Q: Which surface of the target does this binder cover? The target is anhydro-N-acetylmuramic acid kinase from Planococcus: MKALAESERLGLVVMNEQHIEGAMQFWGDPEVMAASGGATDRETLPLVINAYRKCFETTGLTVFGVIERHSGQLVGACGFNPGEDEEKIELIYHFAVAFWGKGYATEAGALALNLARQKAGIATVYASADPANESSKRVLEKLGFHFIDHRWFDDTQQEEPYYELPIE

The starting design is a 71-residue minibinder: MSKKKKKSRKFSARMKRYFFNVLLVIIVKRNKNVSDDARDELREFLKDYRKGDDDDFRRLLKEILLRDEED

Predicted starting complex, target first:
């Protein structure tokens, strides 16, 4: 599996069928996904992974699998969804609980943002966080995101702090 | 029990929102020269699936991904 980008500790890869069991540790984990509308069941994960593979084939960006280089282990996901505006994309990340507290979200986010800066036509990256998730807010601030306002999100049925990062 | 699909919601609600935009991008790229009006009509059509049953959304996503393979 060839990484699209690497840092000291992490690599970003386009996920495939071999990553389903690893992805259950974050996208299939209710604790990880509590602030994101709940976990996705195992039978649906192949479809999720295939959709993100097609997204990469279509746009050159996706939500990447995050591999810990020293162990080869899939520890989370980090990358981008297309936005409603063609010039905006949404940063998302989720990490298995065992790998929280290691600075991986910030490290992976920096890698992903570097890839996004290489793509023409993207002006802004945006993100939101659960209002109670101070760790995620700190990650976004470390990555240089600016708080904009609070916005209602129908999927989570709550107002969430909304952030943007210009990348042109 | 496989019968408890309603509670588990095969997709997380946020993941469903994420994939709405992924589907739109795939369809628009597959069809050259999509006008702004056609893109808006497609967006409105897809909104019904996002609000609906997770099984319906799952089938739509599967169909779109398979159609890309046929083209």
């Amino acid at each position: 599996m060839k990484a699209l980008a690497e840092s000291e500790r992490l690599g970003l890869v386009v996920m495939n069928e071999q990553h389903i069991e690893g992805a259950m540790q974050f996208w299939g984990d209710p604790e990880v996904m509590a602030a994101s509308g709940g976990a996705t069941d195992r039978e649906t994960l192949p479809l999720v992974i295939n959709a993100y593979r097609k997204c990469f084939e279509t746009t050159g960006l996706t939500v990447f699998g995050v591999i810990e280089r020293h162990s080869g282990q899939l520890v989370g996901a980090c990358g981008f969804n297309p936005g409603e505006d063609e010039e905006k994309i949404e940063l998302i990340y989720h990490f298995a609980v065992a790998f929280w507290g290691k600075g991986y979200a910030t490290e992976a986010g920096a890698l992903a943002l570097n890839l996004a800066r290489q793509k023409a036509g993207i002006a802004t990256v945006y993100a939101s966080a659960d209002p109670a998730n101070e760790s995620s807010k700190r990650v976004l601030e470390k990555l240089g995101f600016h708080f904009i306002d609070h916005r209602w999100f129908d999927d989570t049925q709550q107002e969430e702090p909304y952030y943007e990062l210009p990348i042109e | 029990m496989s019968k408890k699909k309603k509670k588990s919601r095969k997709f997380s609600a946020r993941m469903k929102r994420y994939f709405f935009n992924v589907l739109l991008v795939i369809i628009v790229k597959r069809n050259k020269n999509v006008s702004d009006d056609a893109r808006d009509e497609l967006r409105e059509f897809l909104k019904d699936y996002r609000k609906g049953d997770d099984d319906d959304f799952r089938r739509l996503l599967k169909e779109i991904l398979l159609r890309d393979e046929e083209d």

A: It covers a largely nonpolar helical patch around the target's Leu47, Val48 and Ala51, neighboring loops, and an acidic cluster of Glu90, Asp155 and Glu160. All structures and binding outcomes here are predictions, with no measurements behind them.

Q: Does F19K make the binder stickier?

A: No, it is predicted to be far less sticky. Binder Phe19 rests against target Val48, Ala51 and Tyr52, and the lysine version has no reliable placement. Burying a charge in that patch is probably costly.

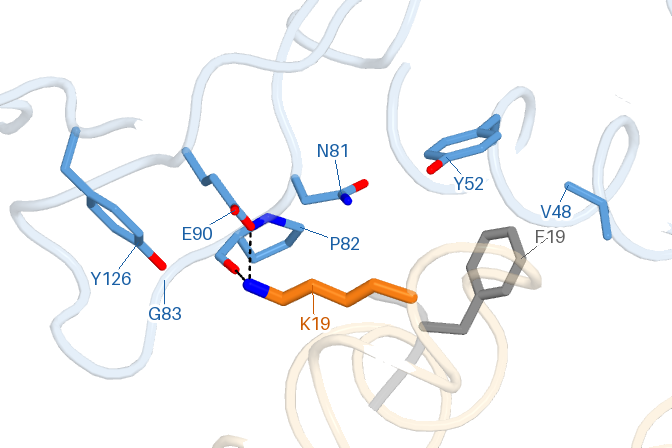
F19K near target Val48 and Tyr52, with the old side chain gray, the new one orange and target residues blue. These views use one predicted model apiece and draw its polar contacts as dashes; the text follows the consensus of the predictions, so the two can differ.

Q: Is N21S+V22S+R39Y+E69Q a better binder than the start?

A: No, a far poorer one in the model, with no dependable pose. Originally, binder Asn21 and Arg39 hydrogen-bond to the target backbone at Pro82 and Glu84, binder Val22 touches target Cys55 and Pro82, and binder Glu69 has no steady partner. No single swap can be blamed.

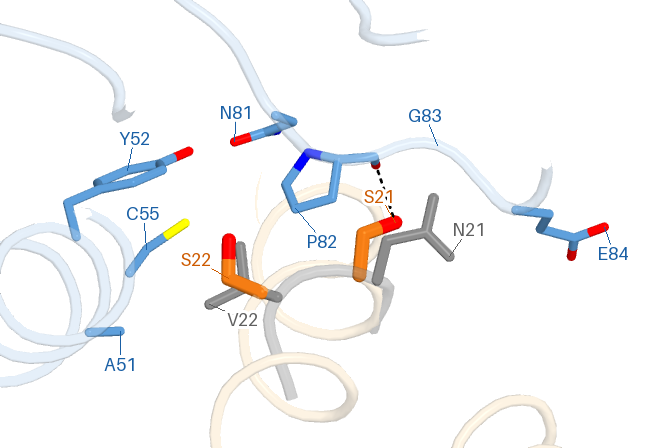
V22S and N21S near target Cys55, Asn81 and Pro82.

Q: Does R14H gain or lose affinity?

A: It loses predicted affinity, and its placement is uncertain. Binder Arg14 forms salt bridges with target Asp155 and Glu160, which a shorter, mostly neutral histidine probably cannot replace.

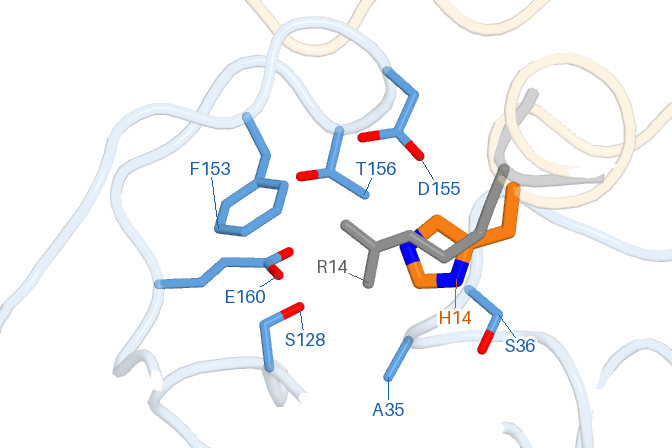
R14H near target Ser36, Asp155 and Glu160.

Q: Does K10F make it stickier?

A: No, about equally sticky by prediction. Binder Lys10 makes backbone hydrogen bonds with target Asp41 and Thr44; phenylalanine only grazes them, at no evident cost.

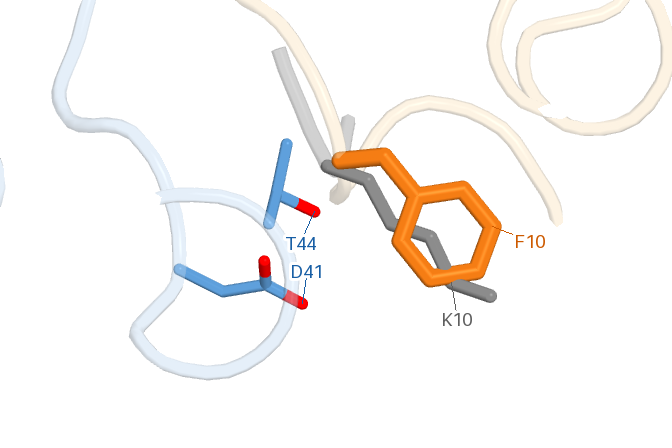
K10F beside target Asp41 and Thr44.

Q: Is the S8M version a better binder?

A: No, they are computed to be on par. Binder Ser8 only brushes target Asp41, and methionine finds no lasting partner. The start remains the working design.

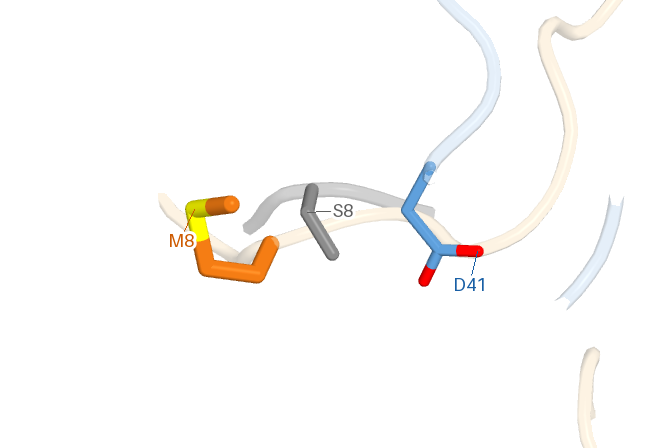
S8M beside target Asp41.

Q: Tell me whether F20L+R58Y gains or loses affinity.

A: It gains predicted affinity and becomes the working design. Binder Arg58 touches target Leu47, while tyrosine also covers Thr44. Binder position 20 makes no steady contact either way. The ring's broader packing may help, but neither swap is tested alone.

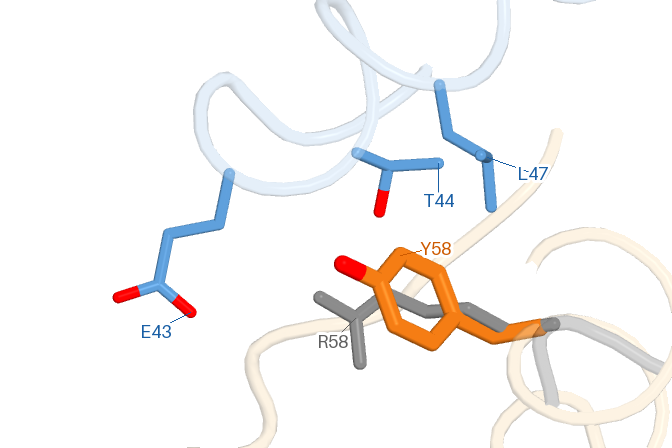
R58Y near target Thr44 and Leu47.

Q: Does adding N21L make it stickier?

A: No, far less sticky in the model, with no trustworthy pose. Binder Asn21 hydrogen-bonds to the backbone of target Pro82. Leucine's side chain cannot, which plausibly explains the drop.

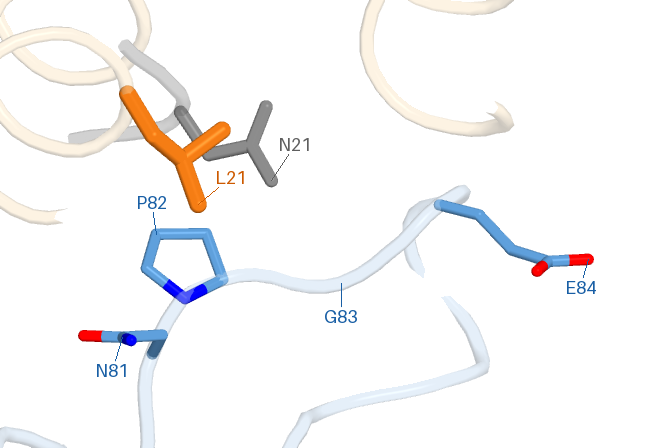
N21L near target Asn81, Pro82 and Gly83.

Q: Is K10L+R14E+N21R+K29S better than the working design?

A: No, it is predicted to bind far worse and cannot be placed reliably. The original residues contact target Asp41, Asp155, Pro82 and Thr58, respectively. Glutamate facing the acidic cluster is one suspect among several.

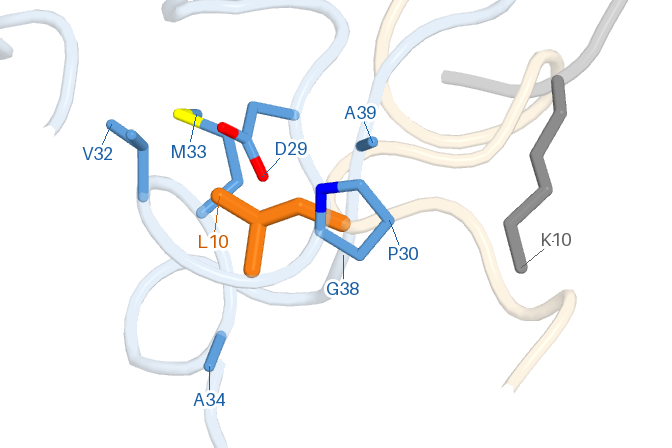
K10L, with the variant laid onto the earlier pose, near target Met33, Gly38 and Ala39.

Q: Does Y18N+K62E gain or lose affinity?

A: It gains computed affinity, and both swaps stay. Like their predecessors, binder Asn18 touches target Asn81 and Ile92, and binder Glu62 touches target Leu47. The binder's opening loop adds hydrogen bonds to target Asp41 and Thr44, but contacts at the swapped positions don't explain the gain.

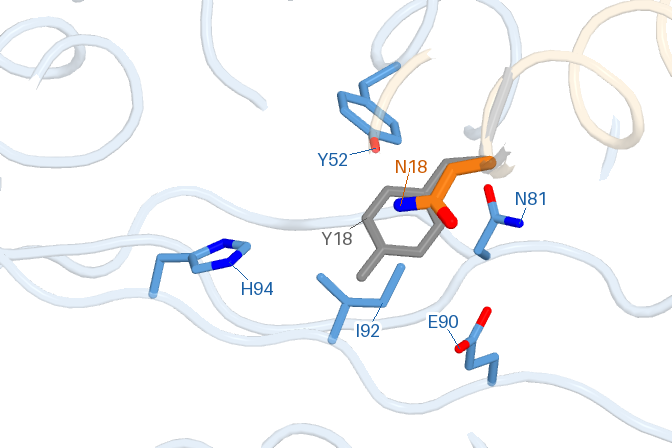
Y18N near target Asn81, Glu90 and Ile92.

Q: Does R9Y make it stickier?

A: No, less sticky by prediction. Binder Arg9's backbone hydrogen bond to target Thr44 gives way to tyrosine packing against Glu43, Thr44 and Leu47. Binder Ser8 and Lys10 also lose hydrogen bonds to target Asp41, perhaps outweighing the new packing in this design.

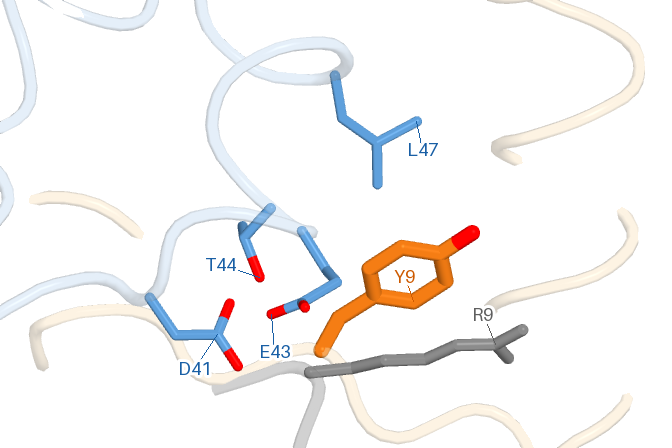
R9Y near target Glu43, Thr44 and Leu47.

Q: Is the L61G version a better binder?

A: Yes, the model favors it, and it is kept. Binder Leu61 lies against target Leu47 and Ala51, whereas glycine scarcely reaches Leu47. Binder Val22 gains target Ala51 and Tyr52, while binder Phe19 trades Val48 and Tyr52 for Leu47. Removing bulk may let the helices settle differently.

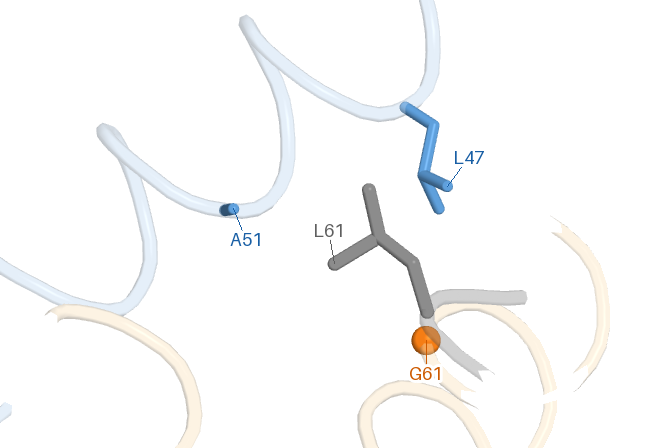
L61G beside target Leu47 and Ala51.

Q: Tell me whether K47Y+L65F gains or loses affinity.

A: It loses predicted affinity. Binder Phe65 meets target Leu47, Ala51 and Lys54, just as leucine does. Binder position 47 gives up a faint contact with target Glu84, and binder Arg43 stops packing there. The cause is unclear.

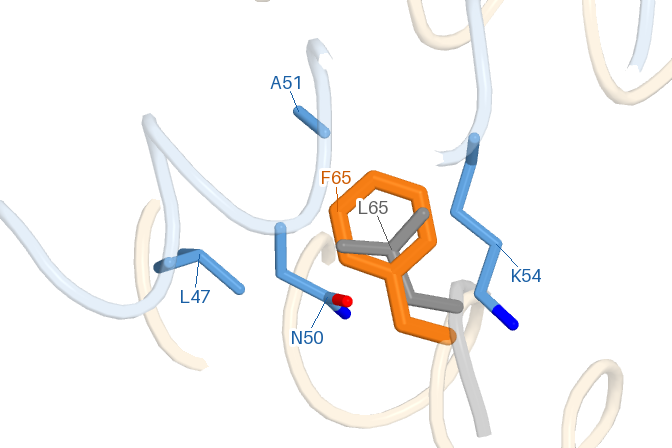
L65F near target Leu47, Ala51 and Lys54.

Q: Does R43L+G61A make it stickier?

A: No, less sticky as modelled. Binder Leu43 still touches target Glu84 but lacks arginine's hydrogen bond to its backbone. Binder Ala61, like glycine, only skims target Leu47, and several contacts with target Thr44 disappear. Either swap could be responsible.

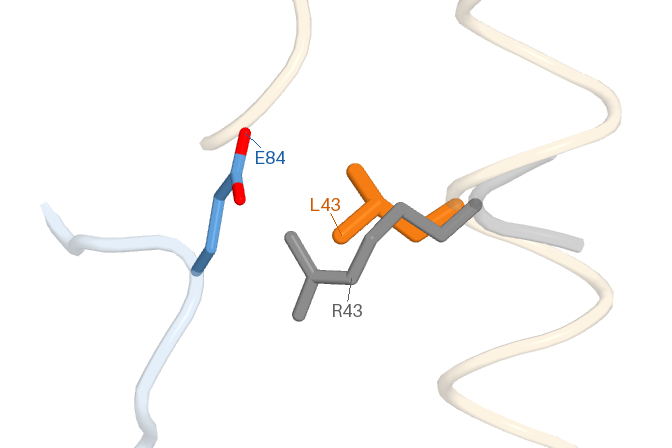
R43L beside target Glu84.

Q: Is R50S a better binder than the working design?

A: Yes, by prediction, so it carries forward. Neither residue steadily touches the target. Elsewhere, binder Arg9, Met15 and Glu62 gain contacts with target Asp41, Met33 and Leu47, respectively, suggesting an indirect effect.

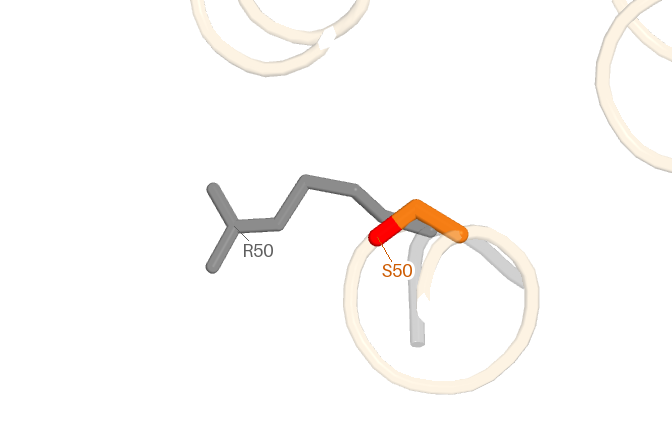
R50S, with no target residue close enough to draw.

Q: Does R9Q+R14E gain or lose affinity?

A: It loses a great deal of predicted affinity and has no convincing pose. Binder Arg9 makes backbone hydrogen bonds to target Asp41 and Thr44, and binder Arg14 pairs with target Asp155 and Glu160. Repulsion of the new glutamate seems likely, though that swap isn't isolated.

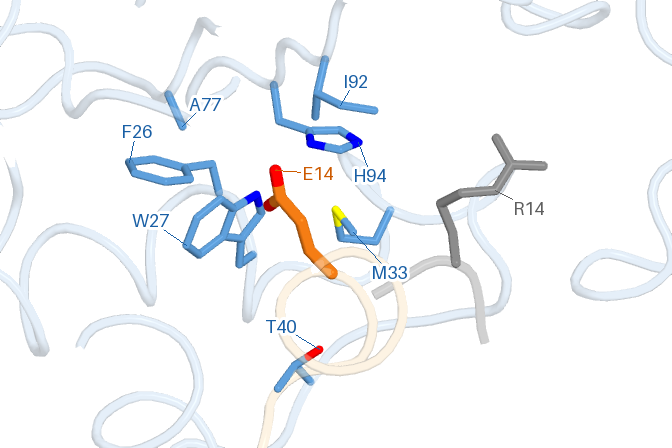
R14E, with the variant laid onto the earlier pose, near target Trp27, Met33 and Ile92.

Q: Does K5N make it stickier?

A: No, about equally sticky in the model, so it isn't kept. Neither residue at this binder loop position holds on to the target.

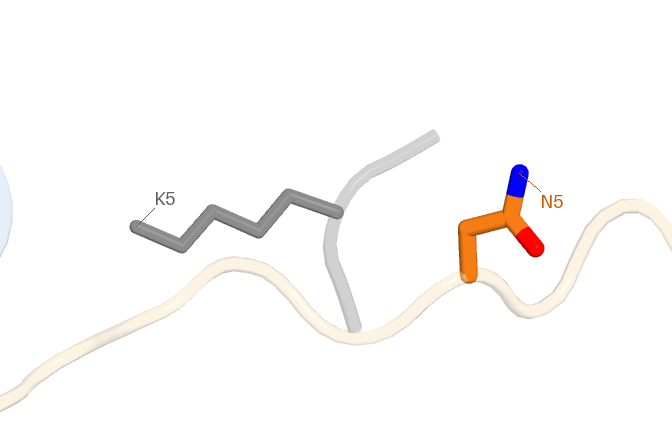
K5N, with the old binder laid onto the new pose and no target residue close enough to draw.

Q: Is S8K+R9Y a better binder?

A: No, it is predicted to be on par, and the working design stands. Binder position 8 still only brushes target Asp41 and Glu43. Binder Tyr9 keeps the packing against Glu43 but loses the backbone hydrogen bonds, without apparent penalty.

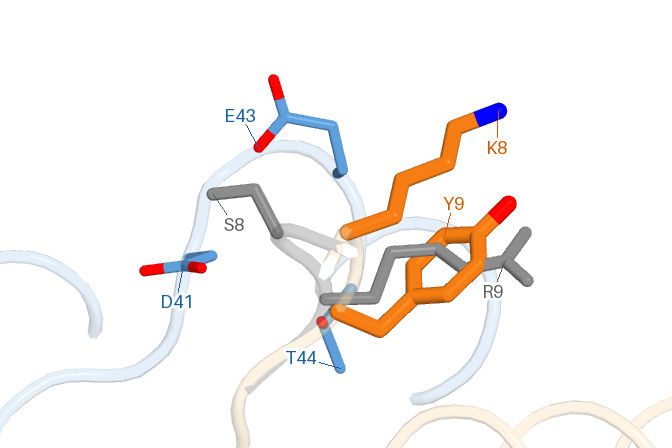
R9Y and S8K near target Asp41, Glu43 and Thr44.

Q: Tell me whether F19M+Y49V+F57L+D68Y gains or loses affinity.

A: It gains computed affinity and becomes the working design. Binder Phe19 touches target Leu47 and Ala51, whereas methionine reaches Val48, Ala51 and Tyr52, perhaps because it is flexible as well as nonpolar. Binder position 68 exchanges a salt bridge with target Lys54 for a backbone hydrogen bond. Binder positions 49 and 57 have no steady target contact before or after. The credit belongs to the set.

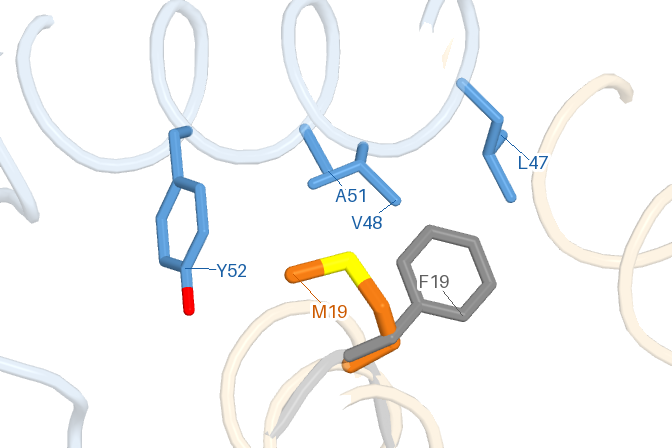
F19M near target Leu47, Val48, Ala51 and Tyr52.

Q: Does R9Y make this working design stickier?

A: No, about equally sticky by prediction, so binder Arg9 stays. Tyrosine retains contact with target Glu43 but drops the backbone hydrogen bond to Thr44.

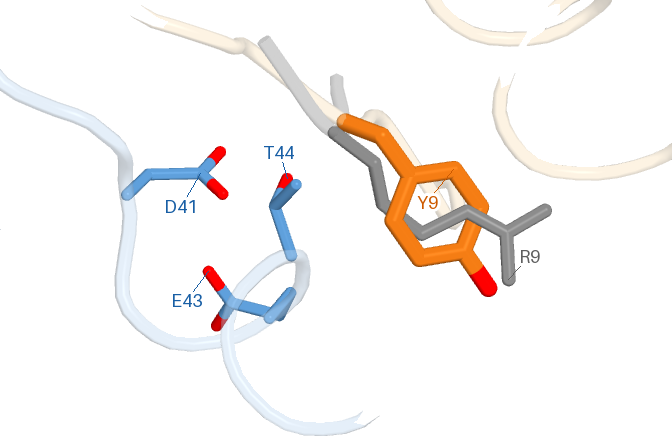
R9Y near target Asp41, Glu43 and Thr44.

Q: Which design is best overall?

A: The one carrying Y18N+F19M+F20L+Y49V+R50S+F57L+R58Y+L61G+K62E+D68Y, predicted to bind far better than the start, with a confidently modelled interface: MSKKKKKSRKFSARMKRNMLNVLLVIIVKRNKNVSDDARDELREFLKDVSKGDDDDLYRLGEEILLRYEED

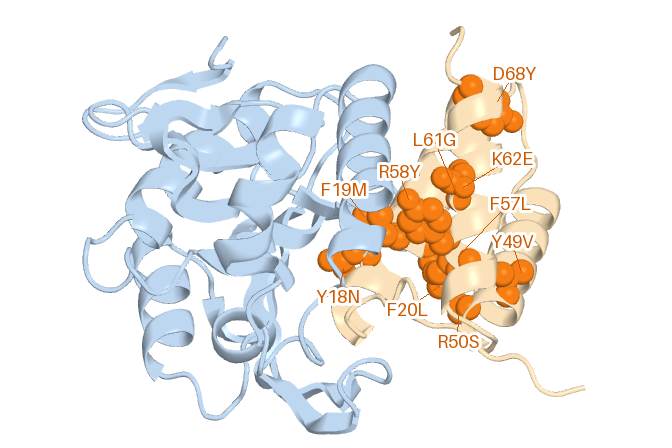
The final complex, with the target pale blue, the binder pale orange and side chains that differ from the start as orange spheres.

Q: What does this target want from a binder?

A: The predictions favor a first helix that matches the varied chemistry beneath it. Binder Arg14 and Arg17 supply positive charge to the acidic cluster, and binder Asn21 offers a hydrogen bond to the backbone of target Pro82. Nonpolar binder Met15, Met19 and Val22 cover the patch around target Val48, Ala51 and Tyr52.

On the binder's third helix, the favored design packs Tyr58 and Leu65 against the target helix, with glycine preferred over leucine at 61. The binder's opening loop holds target Asp41 and Thr44 largely through its backbone, and aromatic swaps at binder positions 9 and 10 bring no predicted gain.

The single swaps argue most clearly against lysine at binder position 19, leucine at 21 and giving up arginine at 14.